Interviewer: The target is an ArsR family transcriptional regulator from an unclassified Acidovorax: MTRAPALRKLLAVEPLYRDEIFEVMGGQRIHVLQAIDELKRSGDLDTPGGPKHFRCRYRLTPKGRARAFGSPA

The starting antibody Fv is: VH: QVHLVQSGSELKKPGASVKVSCKASGYTFTDRFMKWVRQAPGQGLEWMGWINTDTGKPAYAQGFTGRFVFSLDTSVDTAFLEISSLKTEDTGIYYCATDDDSDSEGGANLYLRLGVWGRGTLVTVSS VL: QSVLTQPPSASGTPGQSVNISCSGSSSDTGVMLGYWYQQLPGTAPKLLIYRIRRRPSGVPDRFSGSKSDTSASLAISGLRSEDEADYYCATTDISTLSLLFGGGTKLTVL

Predicted starting complex, target first:
């Protein structure tokens, strides 16, 4: 089971720093990282690239927001 | 300065309807979801739900899916709560609230961080 | 659905520190705990703490938040008579994109 749908809904509430995502989501870090990567690959997640990712809030793209609010099931 | 100005107190009889307004100022109205919270006399805060101010699409908490309707008039930056078929247990203060994040993107995020509140509208339902 | 439990009351004397606890009924990862609201008598609620430990502008640093597992705590140091209020914790339910308030804690400053 991927955690990407849960992460999408979490970020629909508000953008979060990476450490906040880990703190809120809990569980194994590798599964949270996989969810982040999945949302990046699907175009749902926008984050500044490169070495400053830990200083920026992770934020849904317009596509990701539409998916979070448009598909209840 | 971000403000939410709510309509005045209402005194109603059971079976009537009421419409509470919440006029926003100091930000782009469609950028932030509007949220509604109820507080019965002497009781705690109770979540009612939200309305997406960009799309007009509401979501209601359980227990508020019937007689409660959220709506908007974006031409005057105002959100509304309508309660039909009023009951005495609907007596309480009804708050509108929104987020306080000045970096909000238009209708992008729900923000269950309620940093700006209206002062509340007291609705009294009494025979 | 998650349930947030707060003590119904708390008390302290001026200058003391108090903690107000807030616990969920579940360790579900679909819940984001760590929001606190102050309601002074006869007024609208005011946001004190968001995202566990962050303070909005204008909230003094004697209000602080923390979280462990399924619980959150609001700490108030240097207690003042004007801190006498109701305090509500809140969480998100991300499965429904909704908020849940705790039952509230009435803080009395003696």
């Amino acid at each position: 089971m991927t955690r990407a749908p849960a992460l999408r809904k979490l970020l629909a509430v508000e953008p979060l720093y990476r450490d906040e995502i880990f703190e809120v989501m809990g569980g194994q870090r590798i599964h949270v990282l996989q969810a982040i990567d999945e949302l990046k690959r699907s175009g749902d997640l926008d984050t500044p690239g490169g070495p400053k990712h830990f200083r920026c809030r992770y934020r849904l793209t317009p596509k990701g927001r539409a998916r979070a609010f448009g598909s209840p099931a | 300065q971000v403000h939410l100005v709510q309509s005045g107190s209402e005194l109603k009889k059971p079976g009537a309807s009421v419409k509470v307004s919440c006029k926003a100022s100091g930000y782009t109205f469609t950028d932030r979801f509007m949220k509604w919270v109820r507080q019965a006399p002497g009781q705690g805060l109770e979540w009612m739900g939200w309305i997406n101010t960009d799309t007009g699409k509401p979501a209601y908490a359980q227990g508020f899916t019937g007689r409660f309707v959220f709506s908007l008039d974006t031409s005057v930056d105002t959100a509304f709560l309508e309660i039909s078929s009023l009951k005495t247990e609907d007596t309480g203060i009804y708050y509108c609230a929104t987020d306080d994040d000045s970096d909000s993107e238009g209708g992008a995020n729900l923000y269950l961080r309620l940093g700006v509140w209206g002062r509340g509208t007291l609705v009294t339902v009494s025979s | 659905q998650s349930v947030l439990t707060q003590p119904p009351s708390a008390s302290g004397t001026p200058g003391q520190s108090v903690n107000i606890s807030c616990s969920g009924s579940s360790s579900d990862t679909g819940v984001m705990l760590g929001y606190w609201y102050q309601q002074l008598p006869g007024t609208a609620p005011k946001l004190l703490i968001y995202r566990i430990r962050r303070r909005p502008s204008g909230v003094p640093d004697r209000f602080s938040g923390s979280k462990s597992d399924t619980s959150a705590s609001l700490a108030i140091s240097g207690l003042r008579s004007e801190d006498e209020a109701d305090y509500y914790c809140a969480t998100t339910d991300i499965s429904t994109l909704s908020l849940l308030f705790g039952g509230g804690t009435k803080l009395t400053v003696l």

Designer: All structures and binding effects here are computed estimates, untested by experiment.

Interviewer: Numbering each chain sequentially, the first round is light L97V. Leu97 rests against target Lys9 and Phe69. Is this version a better binder?

Designer: No, it is predicted to be poorer. Valine only grazes target Val13 and Phe69, which suggests that leucine's extra reach matters.

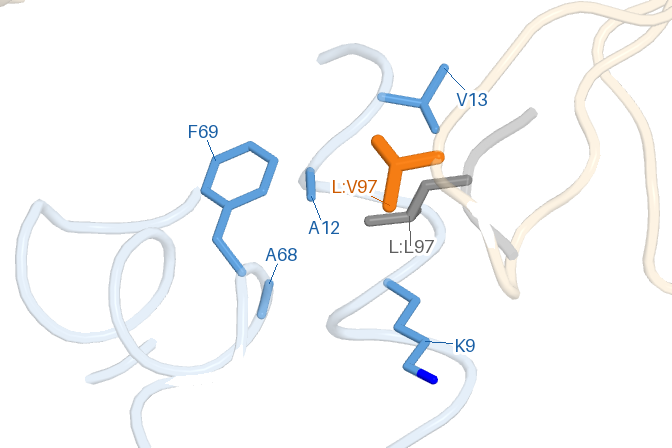
Light L97V near target Lys9, Val13 and Phe69, with the old side chain gray, the new orange and target residues blue. Dashes in these pictures mark polar contacts in a single prediction; the text follows the consensus of the predictions, so the two can differ.

Interviewer: Next come light T29S, Y35D and L97S. Thr29 brushes target Arg3, Tyr35 hydrogen-bonds to target Glu14, and Leu97 meets target Lys9 and Phe69. Is binding weaker?

Designer: Yes, weaker in the prediction. Of the new residues, only Ser97 keeps even a faint contact, with target Phe69. Losing leucine may hurt again, though the mutations aren't separated.

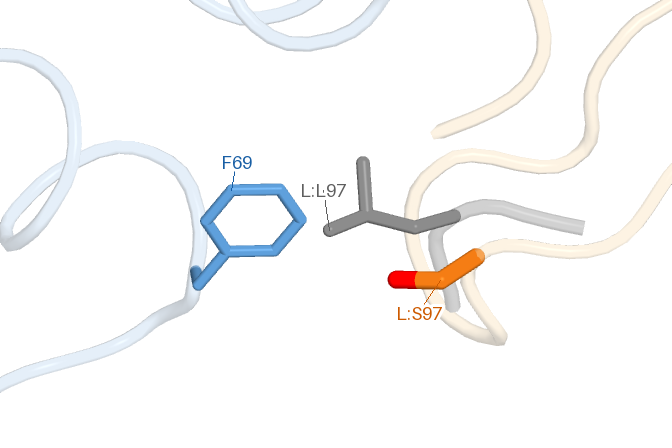
Light L97S beside target Phe69, with the old binder laid onto the new pose.

Interviewer: Consider heavy W50L with light M32I and I94M. On the target, Trp50 contacts Phe69, Met32 grazes Val24, and Ile94 lies against Ala6, Lys9 and Leu10. Which way does affinity move?

Designer: Downward, as modelled. Leu50 and Ile32 make no lasting contact, while Met94 shifts to target Lys9 and Val13. Heavy Phe33 also loses target Phe69, so reduced aromatic packing is a plausible cause.

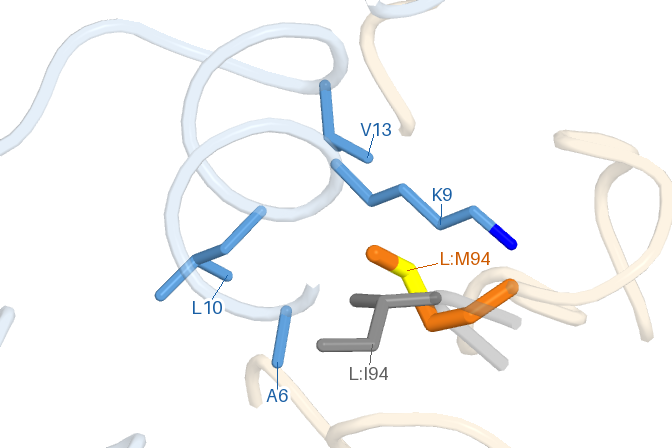
Light I94M with target Ala6, Lys9, Leu10 and Val13.

Interviewer: Light Y35K alone replaces the tyrosine bonded to target Glu14. Is it stronger?

Designer: No, it is predicted to be equivalent, so the starting design remains the current lead. Lysine finds no steady partner, but the heavy chain gains contacts, perhaps compensating.

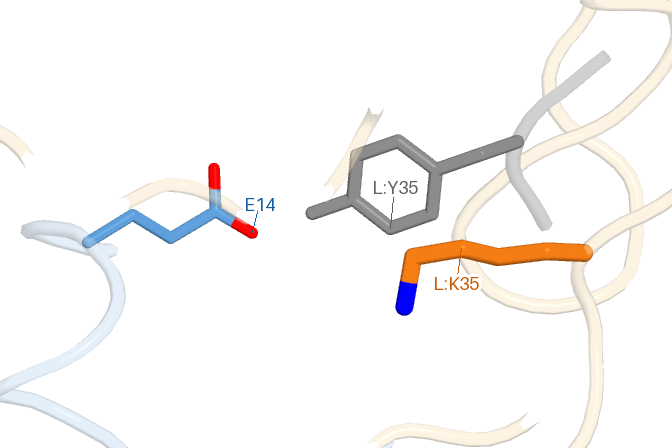
Light Y35K beside target Glu14.

Interviewer: Now take heavy L110F with light R53L and R54E. Leu110 touches target Phe69, Arg53 pairs with target Glu23, and Arg54 with target Glu20 while contacting Tyr17. Does this at least match the current lead?

Designer: No, it is expected to fall short. No reliable binding pose emerges, so the new contacts are unknown. Removing two positive charges and adding a negative one beside target glutamates could be responsible.

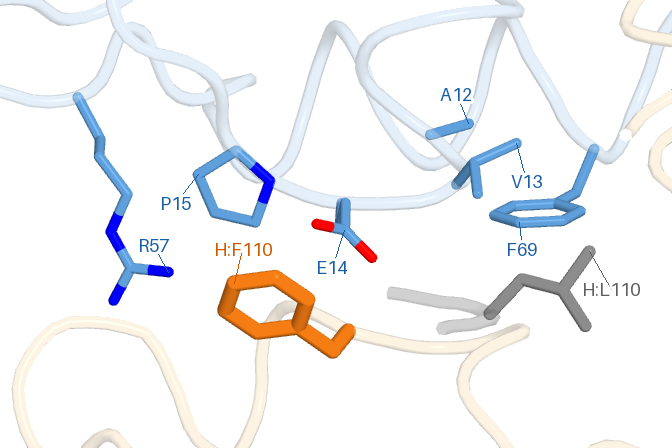
Heavy L110F laid onto the earlier design's pose, near target Ala12, Val13 and Phe69.

Interviewer: Suppose we introduce heavy E105D and A108D with light M32F. Glu105 forms a salt bridge with target Arg65, which Ala108 brushes, and Met32 grazes target Val24. Should we expect improvement?

Designer: Yes, improvement is expected, and this becomes the current lead. Asp105 pairs with target Arg59, Asp108 settles against target Arg65, and Phe32 makes a backbone hydrogen bond with target Val24. Acidic side chains plausibly suit these arginines, but no single mutation can take the credit.

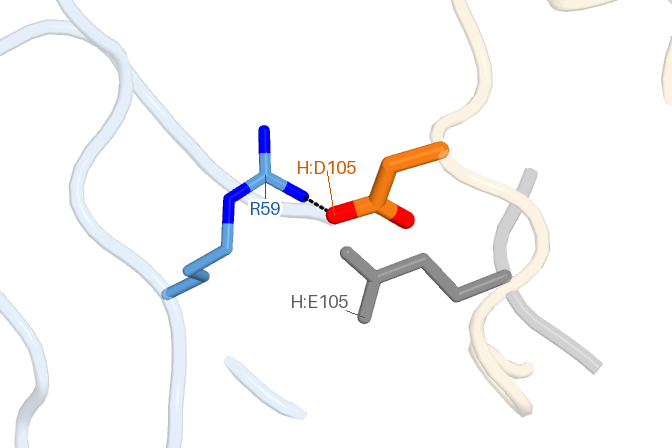
Heavy E105D beside target Arg59, with the old binder laid onto the new pose.

Interviewer: Light S95A changes a serine that now only skims target Lys9. Is that a better binder?

Designer: No, they are on par in the prediction, and serine stays. Alanine skims the same lysine, so the hydroxyl seems to add little.

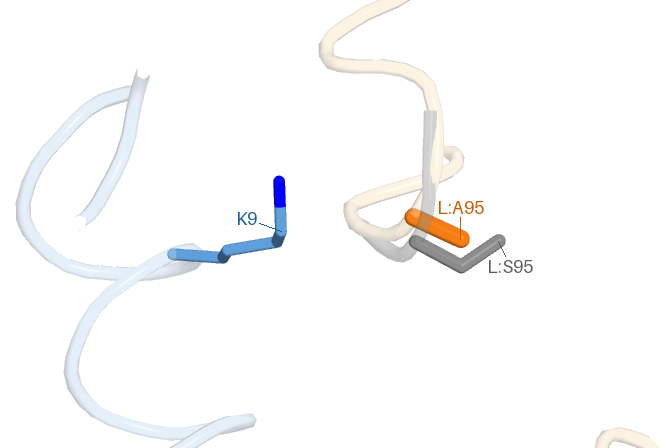
Light S95A beside target Lys9.

Interviewer: This round combines light F32V, Y35N and R54K. Phe32 bonds to target Val24's backbone, Tyr35 lightly touches target Val13 and Glu14, and Arg54 pairs with target Glu20. Does binding weaken?

Designer: Yes, it is predicted to be far weaker. Lys54 keeps the salt bridge, but Val32 and Asn35 have no stable contacts, and heavy Leu110 loses its backbone bond to target Ala12. The two lost backbone bonds may contribute.

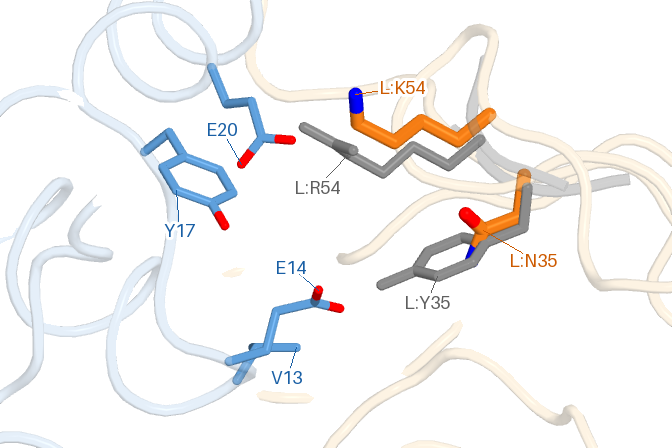
Light R54K and Y35N with target Val13, Glu14, Tyr17 and Glu20.

Interviewer: Heavy F33L replaces a ring lying against target Phe69. In which direction does affinity shift?

Designer: Sharply downward, by the prediction. Leucine loses that contact, and the third heavy loop gives up interactions with target Ala12 and Pro15. The aromatic pairing probably helps seat the wider interface.

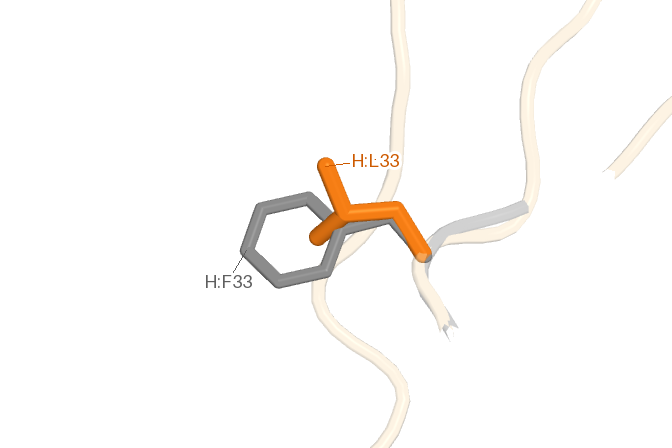
Heavy F33L, with the old binder laid onto the new pose.

Interviewer: What about light T29V, Y50F and S95Y? Thr29 has a backbone hydrogen bond with target Arg3 and touches Ala6, Tyr50 has no steady partner, and Ser95 skims target Lys9. Is this stronger?

Designer: No, computed binding is equivalent, and none is kept. Val29 loses its contacts, while Phe50 and Tyr95 merely brush target Glu14 and Lys9, respectively. The threonine's contacts appear dispensable here.

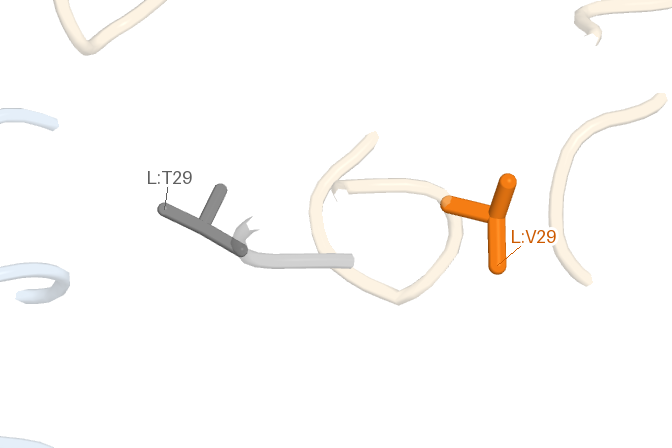
Light T29V, with the old binder laid onto the new pose.

Interviewer: Heavy D103G removes an aspartate paired with target Arg57. Is it at least as good as the current lead?

Designer: Yes, it is predicted to match, though it isn't adopted. Glycine makes no lasting contact. The bridge may be worth little, since pairing charges costs them favorable interactions with water.

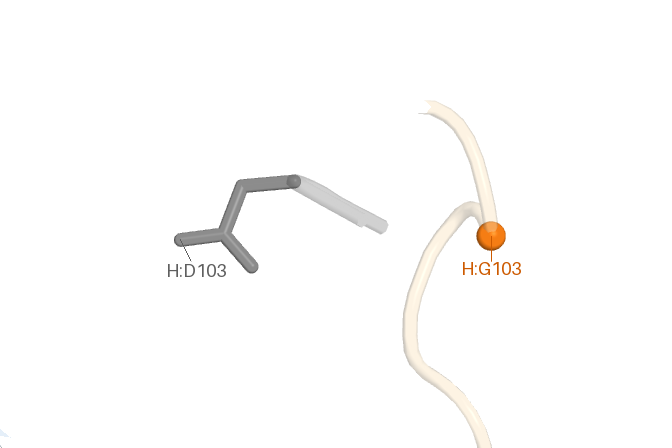
Heavy D103G, with the old binder laid onto the new pose.

Interviewer: Light R53Q replaces the arginine bridging to target Glu23. Should the binder improve?

Designer: No meaningful change is expected, so arginine stays. Glutamine hardly reaches that glutamate, suggesting this charge pair is also optional.

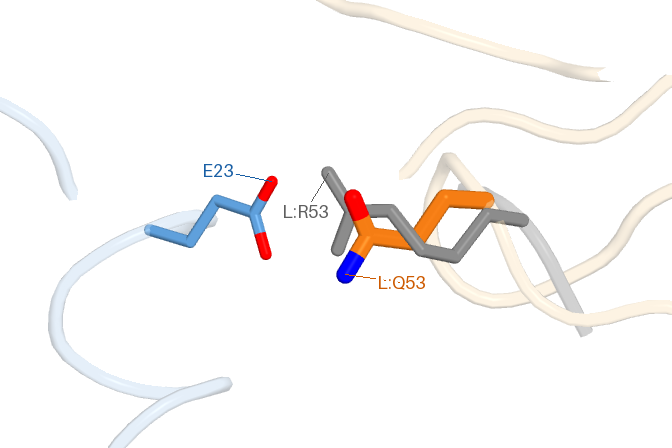
Light R53Q beside target Glu23.

Interviewer: Light T92V alters a threonine in marginal contact with target Val13. Is this version better?

Designer: Yes, it is the better binder as modelled, and becomes the current lead. Val92 nestles against target Val13. Swapping a hydroxyl for a methyl preserves the branched shape and probably suits that nonpolar neighbor.

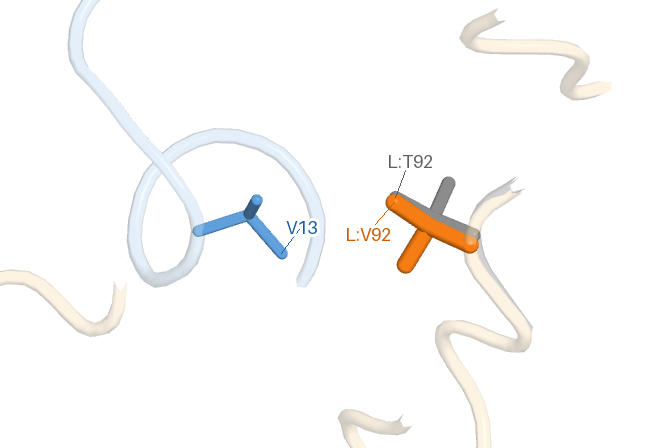
Light T92V beside target Val13.

Interviewer: Next is light R51Y. Arg51 lies against target Glu14, Leu16 and Glu20 and bridges both glutamates, but sits near the target's positive Arg57. Is the variant weaker?

Designer: Not weaker, just equivalent in the prediction, and it isn't kept. Tyrosine retains the packing and hydrogen-bonds to target Glu14. Relief from charge repulsion may offset the lost bridges.

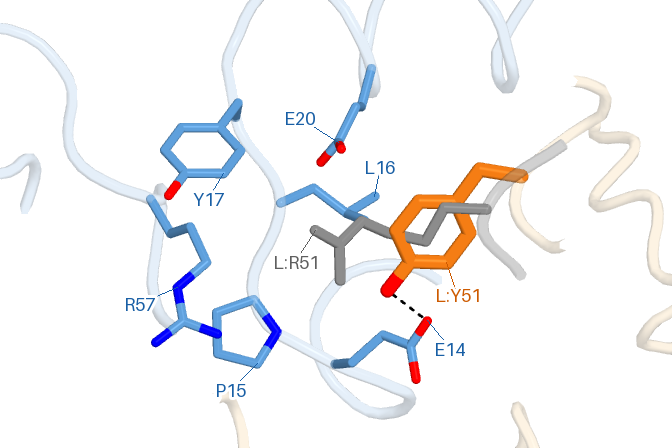
Light R51Y among target Glu14, Leu16, Glu20 and Arg57.

Interviewer: Take heavy P58L with light L33M and R53H. Pro58 has no steady target contact, Leu33 meets target Leu10 and Val24, and Arg53 pairs with target Glu23. Where does affinity go?

Designer: Upward, by the prediction, and all three enter the current lead. Met33 keeps leucine's contacts and adds target Val13, His53 lies against and hydrogen-bonds to target Glu23, and Leu58 has no steady contact. Neighboring heavy Lys57 now reaches target Phe69. Fuller packing may explain the gain, though individual contributions are unresolved.

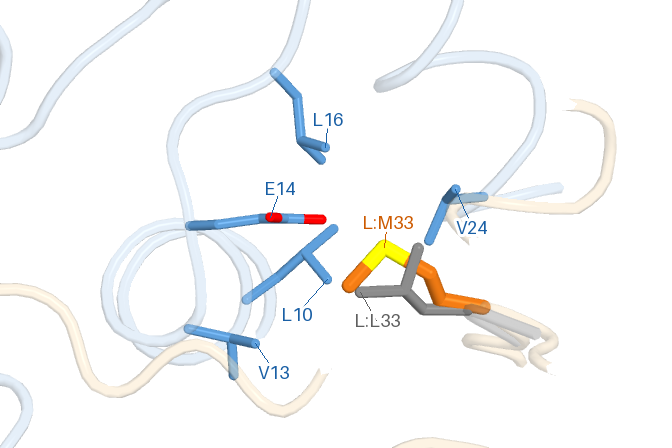
Light L33M among target Leu10, Val13 and Val24.

Interviewer: Consider heavy D101L with light V31I and I94V. Asp101 grazes target Arg57, Val31 contacts target Leu10 and Met25, and Ile94 contacts target Ala6 and Leu10. Is this stronger?

Designer: No, it is predicted to be equivalent, so the current lead stands. Leu101 has no stable partner, Ile31 keeps only target Met25, and Val94 only target Leu10. A new salt bridge from heavy Arg113 to target Glu14 may help compensate.

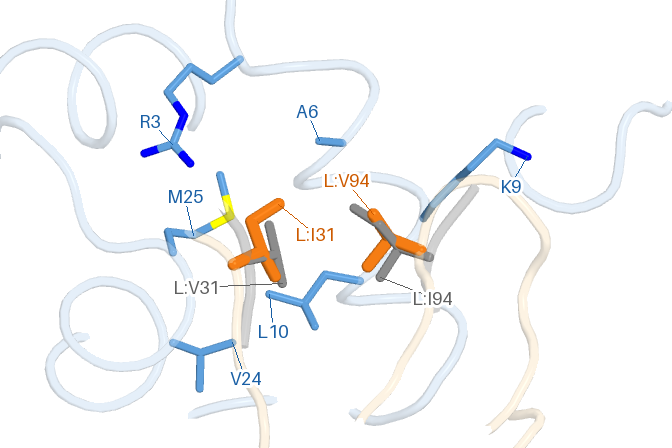
Light V31I and I94V with target Ala6, Leu10 and Met25.

Interviewer: Which design is best overall?

Designer: The one carrying heavy P58L, E105D and A108D with light M32F, L33M, R53H and T92V. It is predicted to bind far better than the start, with a confidently modelled interface: VH: QVHLVQSGSELKKPGASVKVSCKASGYTFTDRFMKWVRQAPGQGLEWMGWINTDTGKLAYAQGFTGRFVFSLDTSVDTAFLEISSLKTEDTGIYYCATDDDSDSDGGDNLYLRLGVWGRGTLVTVSS VL: QSVLTQPPSASGTPGQSVNISCSGSSSDTGVFMGYWYQQLPGTAPKLLIYRIHRRPSGVPDRFSGSKSDTSASLAISGLRSEDEADYYCATVDISTLSLLFGGGTKLTVL

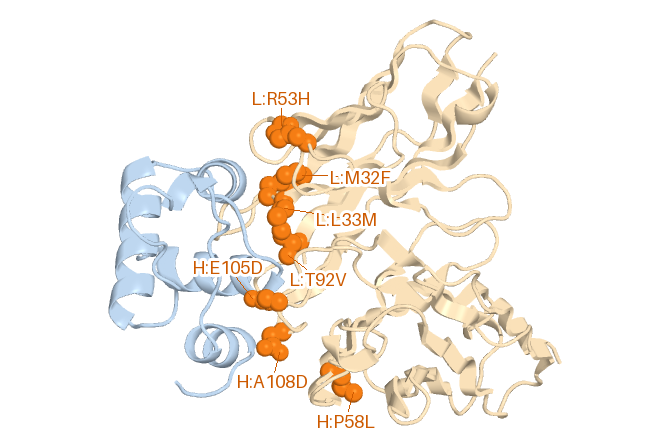
The final complex, with the target pale blue, the binder pale orange and side chains that differ from the start as orange spheres.

Interviewer: What does this target want from a binder?

Designer: The predictions favor covering two nonpolar areas. Around target Phe69, they favor an aromatic ring at heavy 33 and leucine's reach at light 97, alongside heavy Trp50. Around target Leu10, Val13 and Val24, they favor hydrophobic side chains: valine at light 92 and, with less certainty, methionine at light 33. Backbone hydrogen bonds from heavy Leu110, heavy Tyr111 and light Phe32 accompany that packing.

The best model also places heavy-chain aspartates by target Arg57, Arg59 and Arg65, and positive or hydrogen-bonding side chains at light 51, 53 and 54 by the target's glutamates. Several salt bridges seem individually replaceable. The predictions argue against trimming the side chains around target Phe69 and, more tentatively, against making the light-chain loop that faces those glutamates acidic.